Mutating a nanobody against a Flavobacteriaceae methyltransferase

The target was a methyltransferase from Flavobacteriaceae, possibly just one domain of it.

Target sequence: MDLKVYTHQEYKRYCLAEGSQHIVSEFALFQILKLIQKYNIKKILEVGVGIGTISGSILMYSRLEDLSLKVSGTEANSFCLNQIPQNLNGDYNQMNLYRDVRDLPNEEEYELVIIDGGENNLLEIKRKLVRCGIVVIEGDRADQVELVRKIFPRSRYVQLISLERNGEYSVKNTDDYQGGLKVIFTDPTIRHHFHWLKLKIITKLDFYNRKISK

Starting nanobody, numbered sequentially like the target: QVQLVESGGGLVQAGDSLRLACAASGITFNFYAMGWFRQAPGKEREYIARISKDGSITYYADSVKGRYTISRDNAKNTAYLQMNSLKPEDTANYYCAASLVEGPGLTEEYYAYWGQGTQVTVSS

The two are predicted to dock like this:
């Protein structure tokens, strides 16, 4: 499937959903799906599911591509908890939803952890992440990046940014660039290290391009 | 309209058994973990038992462990509470509740929908 077209369709659908004012950016959603595809990620944890934009998009992707992806998520907000089943519909059967990271089963480990909100128990995430797992952080959360890098001192970090502004269909301001994604390779493999190097170069060029653009 | 309707309550003698049922309508039943709570007169509502969405995991409060069994039949949209070796202290209104999250679910905040309750009275 074409991930860019798929992401665009799913992002637009979630922009129409009730409570969509704080959903993931279209760019960040696309980058998450690219990581899942590139690394053949099978087990995903989303911390702060919201109304289900990321988890729902992953589960629908898994269904359409006939994959066996496992998605768990945490969410404590009552409004969001009520919206998730409605927005995911039948795909909700494939989601394991918890109120708090401390409620996650002791034997469960994840290859990708997506942090999309405030979290008081980032050390718990260390126990839940497989060796060489990936952490991504959505939003303006530099303090969360610093904490995760303290937990994983050999990590490699890159912030991805978009050169595209929000479309008119978006719940976000069309004058703003689409939100980026913070990517942390916690204990990088050789493949992670080369990918990280490529991304560092691309991001440096993208920052420069934003600066010289208008 | 979401409804949870408890049944099976009544007056029994100490040592007896009783089976409560909770019939759900207006929801996709297998999306919800189910719980049972009880409230004795003049006391706070207390957690009793919980069963996961697919029925594979059960949790029990210490006060009823070994005497009560929670189960569910997703084909019938119904949860059950089997209560054995009943004591006068088990006298209470019994409520079923539905929860969108997995895990122990020990407090009322984990539950989105509640039944109206069914009275269980255990005489000595």
């Amino acid at each position: 499937m074409d991930l860019k077209v798929y992401t665009h369709q799913e992002y637009k659908r979630y922009c129409l959903a009730e409570g969509s004012q704080h959903i993931v950016s279209e760019f960040a959603l696309f980058q998450i799906l690219k990581l899942i595809q590139k690394y053949n990620i099978k087990k995903i944890l989303e911390v702060g599911v919201g109304i289900g934009t990321i988890s729902g998009s992953i589960l629908m992707y898994s269904r359409l591509e006939d994959l066996s992806l496992k998605v768990s998520g945490t969410e404590a907000n009552s409004f969001c908890l009520n919206q998730i089943p409605q927005n995911l519909n039948g795909d909700y059967n494939q989601m394991n939803l918890y109120r708090d990271v401390r409620d996650l089963p002791n034997e469960e480990e994840y290859e990708l952890v997506i942090i999309d909100g405030g979290e008081n128990n980032l050390l718990e995430i260390k126990r839940k992440l497989v060796r060489c797992g990936i952490v991504v952080i959505e939003g303006d959360r530099a303090d969360q990046v610093e904490l995760v890098r303290k937990i994983f001192p050999r990590s490699r970090y890159v912030q991805l940014i978009s050169l595209e502004r929000n479309g008119e269909y978006s719940v976000k301001n069309t004058d703003d660039y689409q939100g980026g994604l913070k990517v942390i390779f916690t204990d990088p493999t050789i493949r992670h290290h080369f990918h990280w190097l490529k991304l560092k170069i691309i991001t440096k060029l993208d920052f420069y391009n934003r600066k010289i653009s208008k | 309209q979401v409804q949870l309707v408890e049944s099976g309550g009544g007056l029994v003698q100490a040592g007896d058994s009783l089976r409560l049922a909770c019939a759900a309508s207006g929801i996709t039943f297998n999306f919800y973990a189910m719980g049972w709570f009880r409230q004795a007169p003049g006391k706070e509502r207390e957690y009793i038992a919980r069963i996961s969405k697919d029925g594979s995991i059960t949790y029990y409060a210490d006060s009823v462990k070994g005497r009560y069994t929670i189960s569910r039949d997703n084909a019938k949209n119904t949860a059950y509470l089997q209560m054995n070796s009943l004591k006068p202290e088990d006298t209470a209104n019994y409520y079923c509740a539905a929860s969108l999250v997995e895990g122990p679910g020990l407090t009322e905040e984990y539950y989105a929908y509640w039944g109206q309750g069914t009275q269980v009275t255990v005489s000595s």

All structures and binding effects here came from computation, and none was measured.

Round 1 applied F31T + E109W to the starting nanobody, and the predicted effect was strongly negative. F31, in CDR1, had rested against the target's P85 and Y92, while E109, in CDR3, had formed a salt bridge with the target's R99. Threonine offers much less nonpolar surface and tryptophan has no charge, so either loss could have mattered. The variant could not be placed reliably on the target, and the starting design remained the running best.

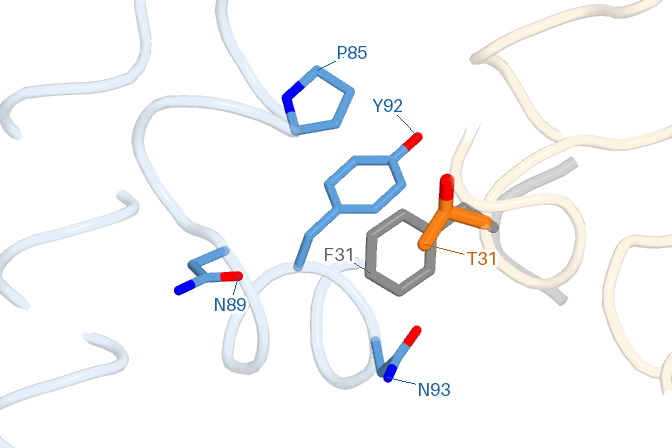
F31T near the target's P85, N89, Y92 and N93, with the old side chain in gray, the new one in orange and target residues in blue. Dashes in these pictures mark polar contacts in a single prediction; the description keeps to bonds found in a majority of the models.

Round 2 tried E102Y + G103I in CDR3, with a sharply negative predicted effect. E102 had lain against the target's Y98 and made a backbone-to-backbone hydrogen bond with the target's strand residue L97. The binder's G103 had only grazed Y98. No convincing complex emerged, perhaps because a branched residue in place of flexible glycine disturbed the loop shape needed for that backbone pairing.

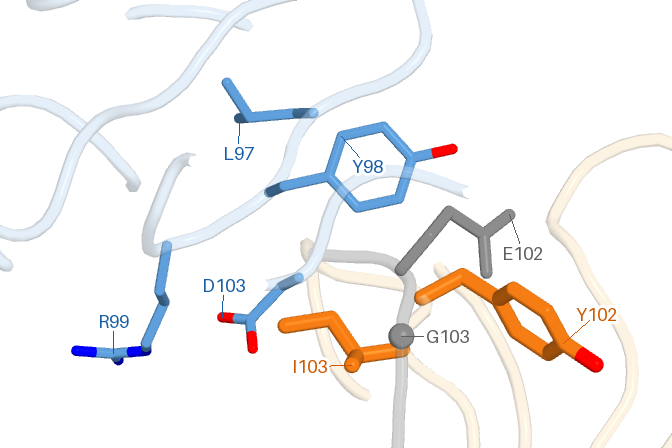
E102Y + G103I beside target residues L97, Y98, R99 and D103.

For S52N + P104R in round 3, the predicted effect was negative. Position 52, in CDR2, made no lasting target contact as either residue. P104, in CDR3, had brushed the target's D103, but arginine found no stable partner despite that nearby acid. The salt bridge from the binder's E109 to the target's R99 also disappeared, possibly because the loop shifted without its rigid proline.

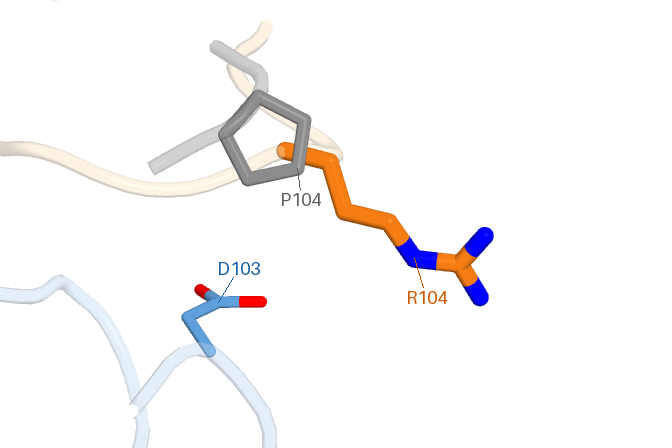
P104R with the target's D103.

Round 4 combined N30Q + V101A, and the predicted effect was heavily negative. N30, in CDR1, had been only marginally in touch with the target's N93. V101, however, had nestled among the target's L81, L97, Y98 and R99. Alanine would leave much of that space empty, which seemed the likelier cause, although there was no dependable pose to check.

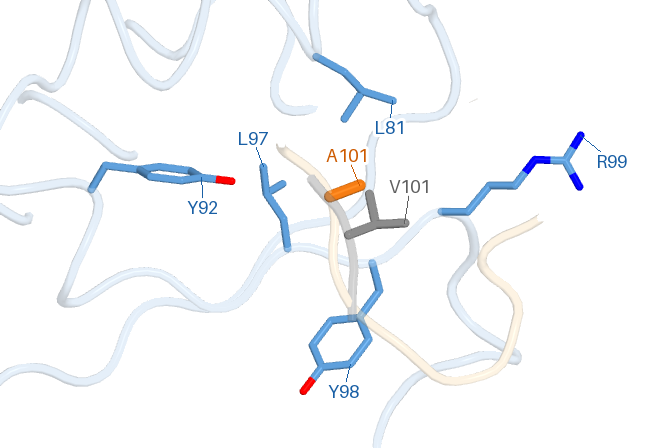
V101A among target residues L81, Y92, L97, Y98 and R99.

In round 5, F31M + L100F had a large negative predicted effect. L100, in CDR3, had packed against the target's L81 and P85 and hydrogen-bonded to Y92 through its backbone. P85 also supported the binder's F31, so both mutations altered the same patch, one removing a ring and the other adding one. The binding mode became uncertain, and the two effects could not be separated.

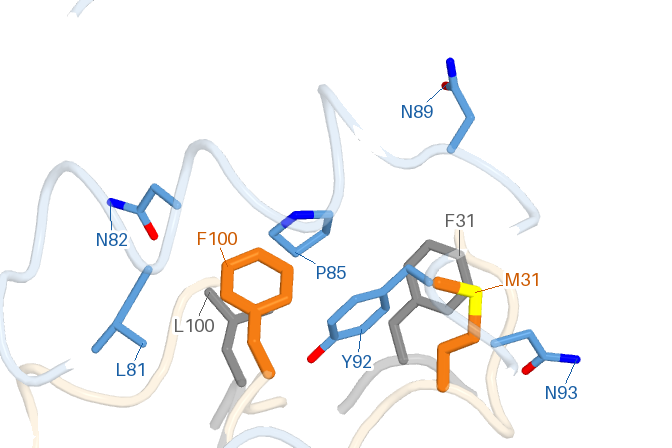
L100F + F31M around the target's L81, N82, P85, N89, Y92 and N93.

Round 6 paired L100F + A112V, and the predicted effect was again strongly negative, with no trustworthy pose. A112, in CDR3, had had no regular contact with the target. Since L100F had now appeared with two different partners and the same result, I suspected that phenylalanine fitted poorly beside the target's L81 and P85, though it was never tested alone.

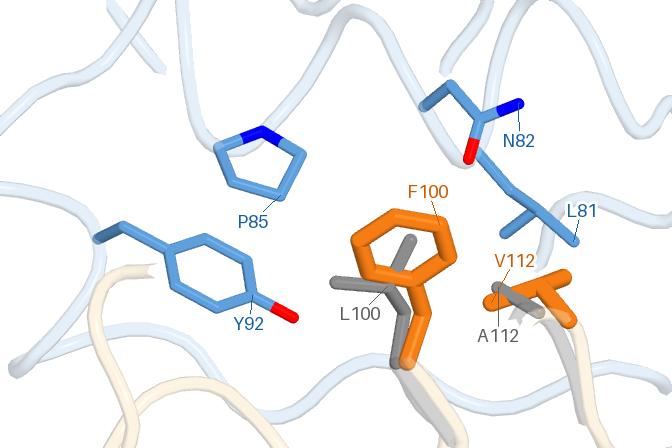
L100F next to target residues L81, N82, P85 and Y92.

F31I + G103F made up round 7, whose predicted effect was deeply negative. Isoleucine kept binder position 31 hydrophobic but lacked the flat face that had met the target's P85 and Y92. Phenylalanine meanwhile put a bulky ring where glycine had passed close to the target's Y98. Either might explain why no credible binding arrangement was found. The starting design was still the running best.

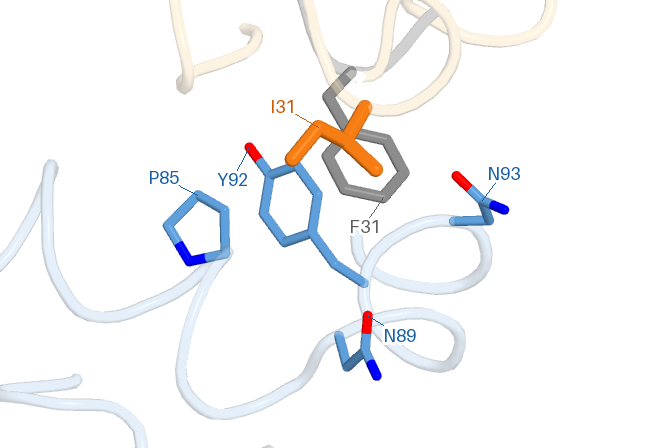
F31I facing the target's P85, N89, Y92 and N93.

Round 8 introduced L100I + L106E, and the predicted effect was positive. I100 kept leucine's contacts with the target's L81 and P85 and the backbone hydrogen bond to Y92, and added packing against Y92 and L97. Isoleucine is the same size as leucine but branches nearer the backbone, which apparently suited this hydrophobic patch. CDR3 position 106 stayed clear of the target before and after, so the contacts pointed to L100I, without excluding an indirect contribution from L106E. Both mutations entered the running best.

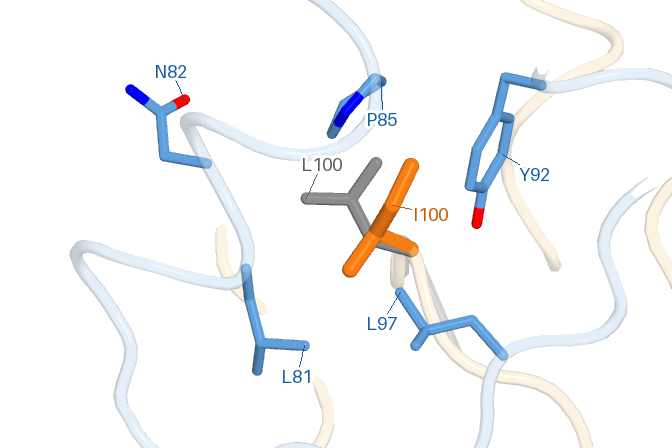
L100I with target residues L81, N82, P85, Y92 and L97.

Against that new running best, round 9 tested F31R + V101L and gave a negative predicted effect. F31 had by then been touching the target's P85, Y92 and N93. Arginine stayed against Y92 and hydrogen-bonded to N93 and the backbone of N89, but let go of P85, while the binder's N30 lost a hydrogen bond to N93. L101 touched the same target residues as valine had. The new polar bonds may not have repaid the lost packing, or leucine may have been a tighter squeeze.

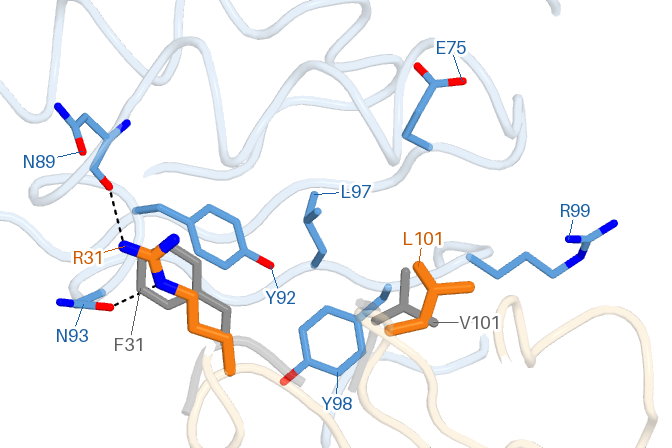
V101L + F31R with the target's E75, N89, Y92, N93, L97, Y98 and R99.

The predicted effect of round 10, F31L + Y113P, was strongly negative. L31 held on to the target's Y92 but no longer reached P85 or N93. Y113, in CDR3, had hydrogen-bonded to the target's N82, and proline left that residue behind. The binder's N30 also lost its bond to N93, and I100 came away from L97, suggesting that the disturbance spread through both loops.

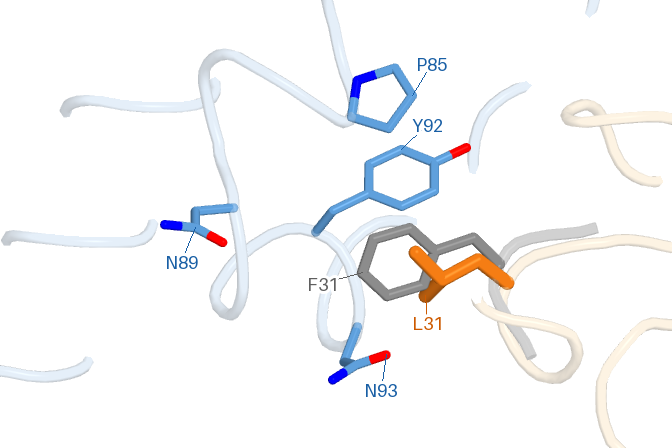
F31L beside target residues P85, N89, Y92 and N93.

Round 11 brought E102P + Y110D and a severely negative predicted effect. Proline has no backbone NH and restricts the chain, so it could have broken the pairing of binder position 102 with the target's L97. Y110, in CDR3, had leaned on the target's R99 and hydrogen-bonded to its D103, whereas aspartate would bring a like charge toward that acid. These remained inferences, as the variant had no reliable pose.

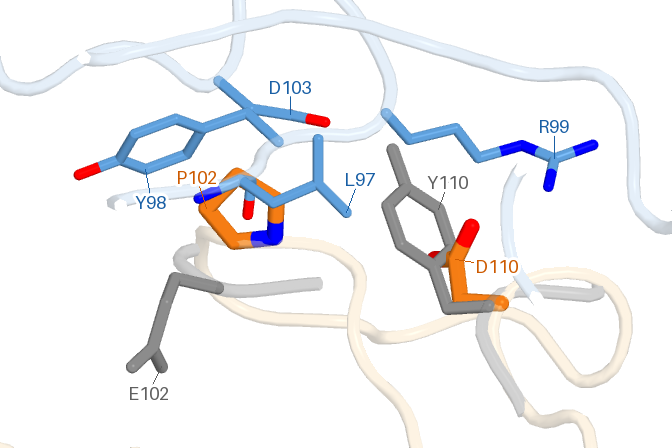
E102P + Y110D laid onto the earlier design's pose, with the target's L97, Y98, R99 and D103.

With I100H + Y110F in round 12, the predicted effect was negative. H100 touched the target's L81, N82 and P85 and gained a hydrogen bond to the L81 backbone. It kept the backbone bond to Y92 but gave up packing on Y92 and L97, so a polar ring seemed a poorer filler than isoleucine. F110 stayed on the target's R99 but had no hydroxyl to bond with D103. The binder's K53, in CDR2, also switched its hydrogen bond from the target's M95 backbone to Y92.

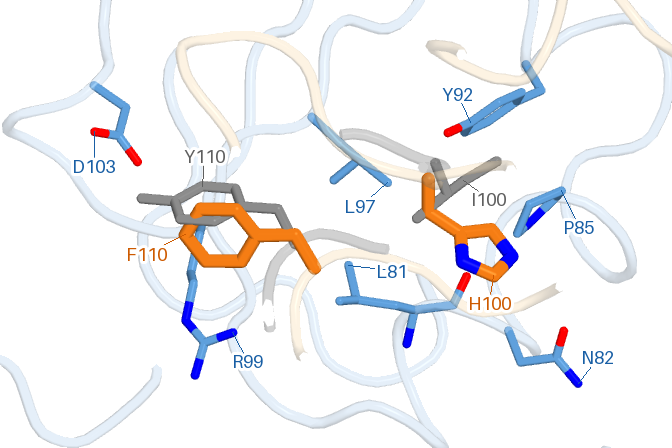
I100H + Y110F among target residues L81, N82, P85, Y92, L97, R99 and D103.

Round 13 was G103Y + Y113F, and its predicted effect was strongly negative. The binder's Y103 settled against the target's Y98 and made a backbone hydrogen bond to R99, while F31 picked up the target's N89 and E102 picked up N96. On the other side, F113 lost the hydrogen bond to the target's N82, and E109 stopped packing on R99. The added contacts did not explain the outcome. Loop strain without the glycine, or the missing tyrosine hydroxyl, may have outweighed them.

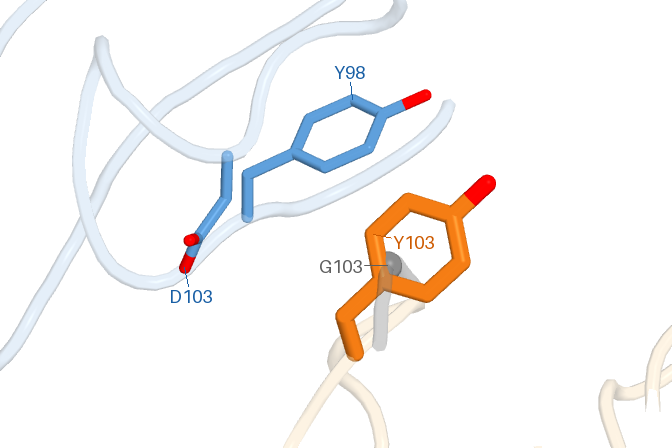
G103Y near the target's Y98 and D103.

In round 14, F31W + Y110H produced a positive predicted effect. W31 kept the contacts with the target's P85, Y92 and N93, extended to N89 and hydrogen-bonded to N93. Tryptophan's broad ring and NH group plausibly suited this partly polar surface. H110 stayed against the target's R99 and hydrogen-bonded to it instead of D103. The gain came despite losing the binder's N30 bond to N93, the I100 backbone bond to Y92 and the E109 packing on R99. Neither mutation could be credited alone, and both joined the running best.

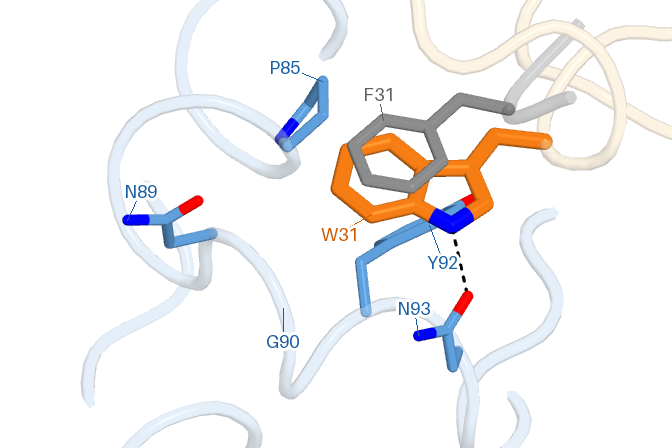
F31W with target residues P85, N89, G90, Y92 and N93.

Round 15 made W31Y + E102L, for a large negative predicted effect. Tyrosine remained aromatic but offered a smaller ring to the target's P85, N89, Y92 and N93. Leucine removed the charge from the binder residue lying along the target's L97 and Y98. With no well-supported complex, I could not tell which mattered, though every variant replacing E102 had ended this way.

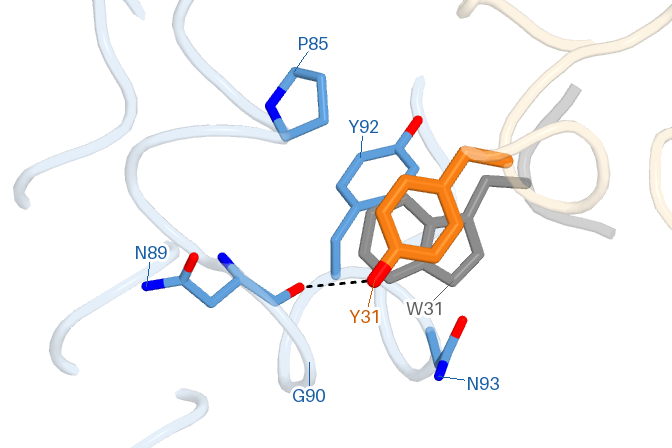
W31Y alongside the target's P85, N89, G90, Y92 and N93.

For round 16, I100A + E109D, the predicted effect was strongly negative. Alanine kept only the target's P85 from isoleucine's packing, losing L81, Y92 and L97, although the backbone bond to Y92 returned. D109 retained glutamate's backbone hydrogen bond to the target's R99 and added a salt bridge to it and a backbone bond to S78. The binder's Y32 moved onto P85, and K53 traded its bonds to the target's M95 and N96 for one to Y92. The underfilled hydrophobic patch probably cost more than the new polar contacts returned.

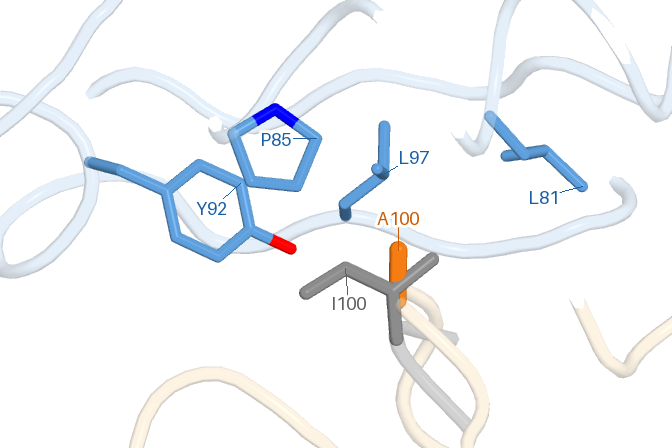
I100A with target residues L81, P85, Y92 and L97.

The overall best was the round 14 design, carrying F31W + L100I + L106E + Y110H. Its predicted effect relative to the start was strongly positive, with moderate confidence in the modelled interface.

Final nanobody: QVQLVESGGGLVQAGDSLRLACAASGITFNWYAMGWFRQAPGKEREYIARISKDGSITYYADSVKGRYTISRDNAKNTAYLQMNSLKPEDTANYYCAASIVEGPGETEEHYAYWGQGTQVTVSS

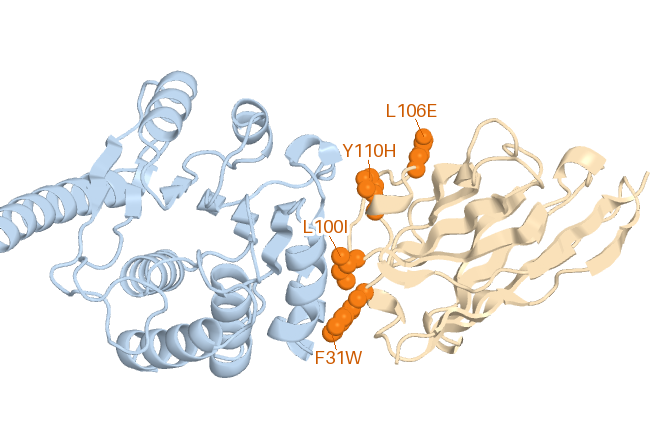
The whole final complex, with the target in pale blue, the binder in pale orange and side chains that differ from the start as orange spheres.

For this target, the predictions favored close packing over L81, P85, Y92 and L97. On the binder, that meant a large aromatic at 31, best seen with tryptophan, and medium-sized branched aliphatics in I100 and V101. They also favored keeping E102 paired with the target's L97 backbone and a flexible glycine at 103. Around this core, the preferred design had K53 bonded to the target's M95 and N96, E109 and a polar ring at 110 engaging R99, and the Y113 hydroxyl available for N82.

The predictions disfavored variants with smaller or nonaromatic residues at binder position 31, alanine at 100 or 101, phenylalanine or histidine at 100, bulk at 103, or replacements for E102, P104 or Y113. Extra polar contacts did not rescue designs that lost core packing. Since every mutation came paired with another, these preferences were tendencies across variants, and none was an isolated single-residue effect.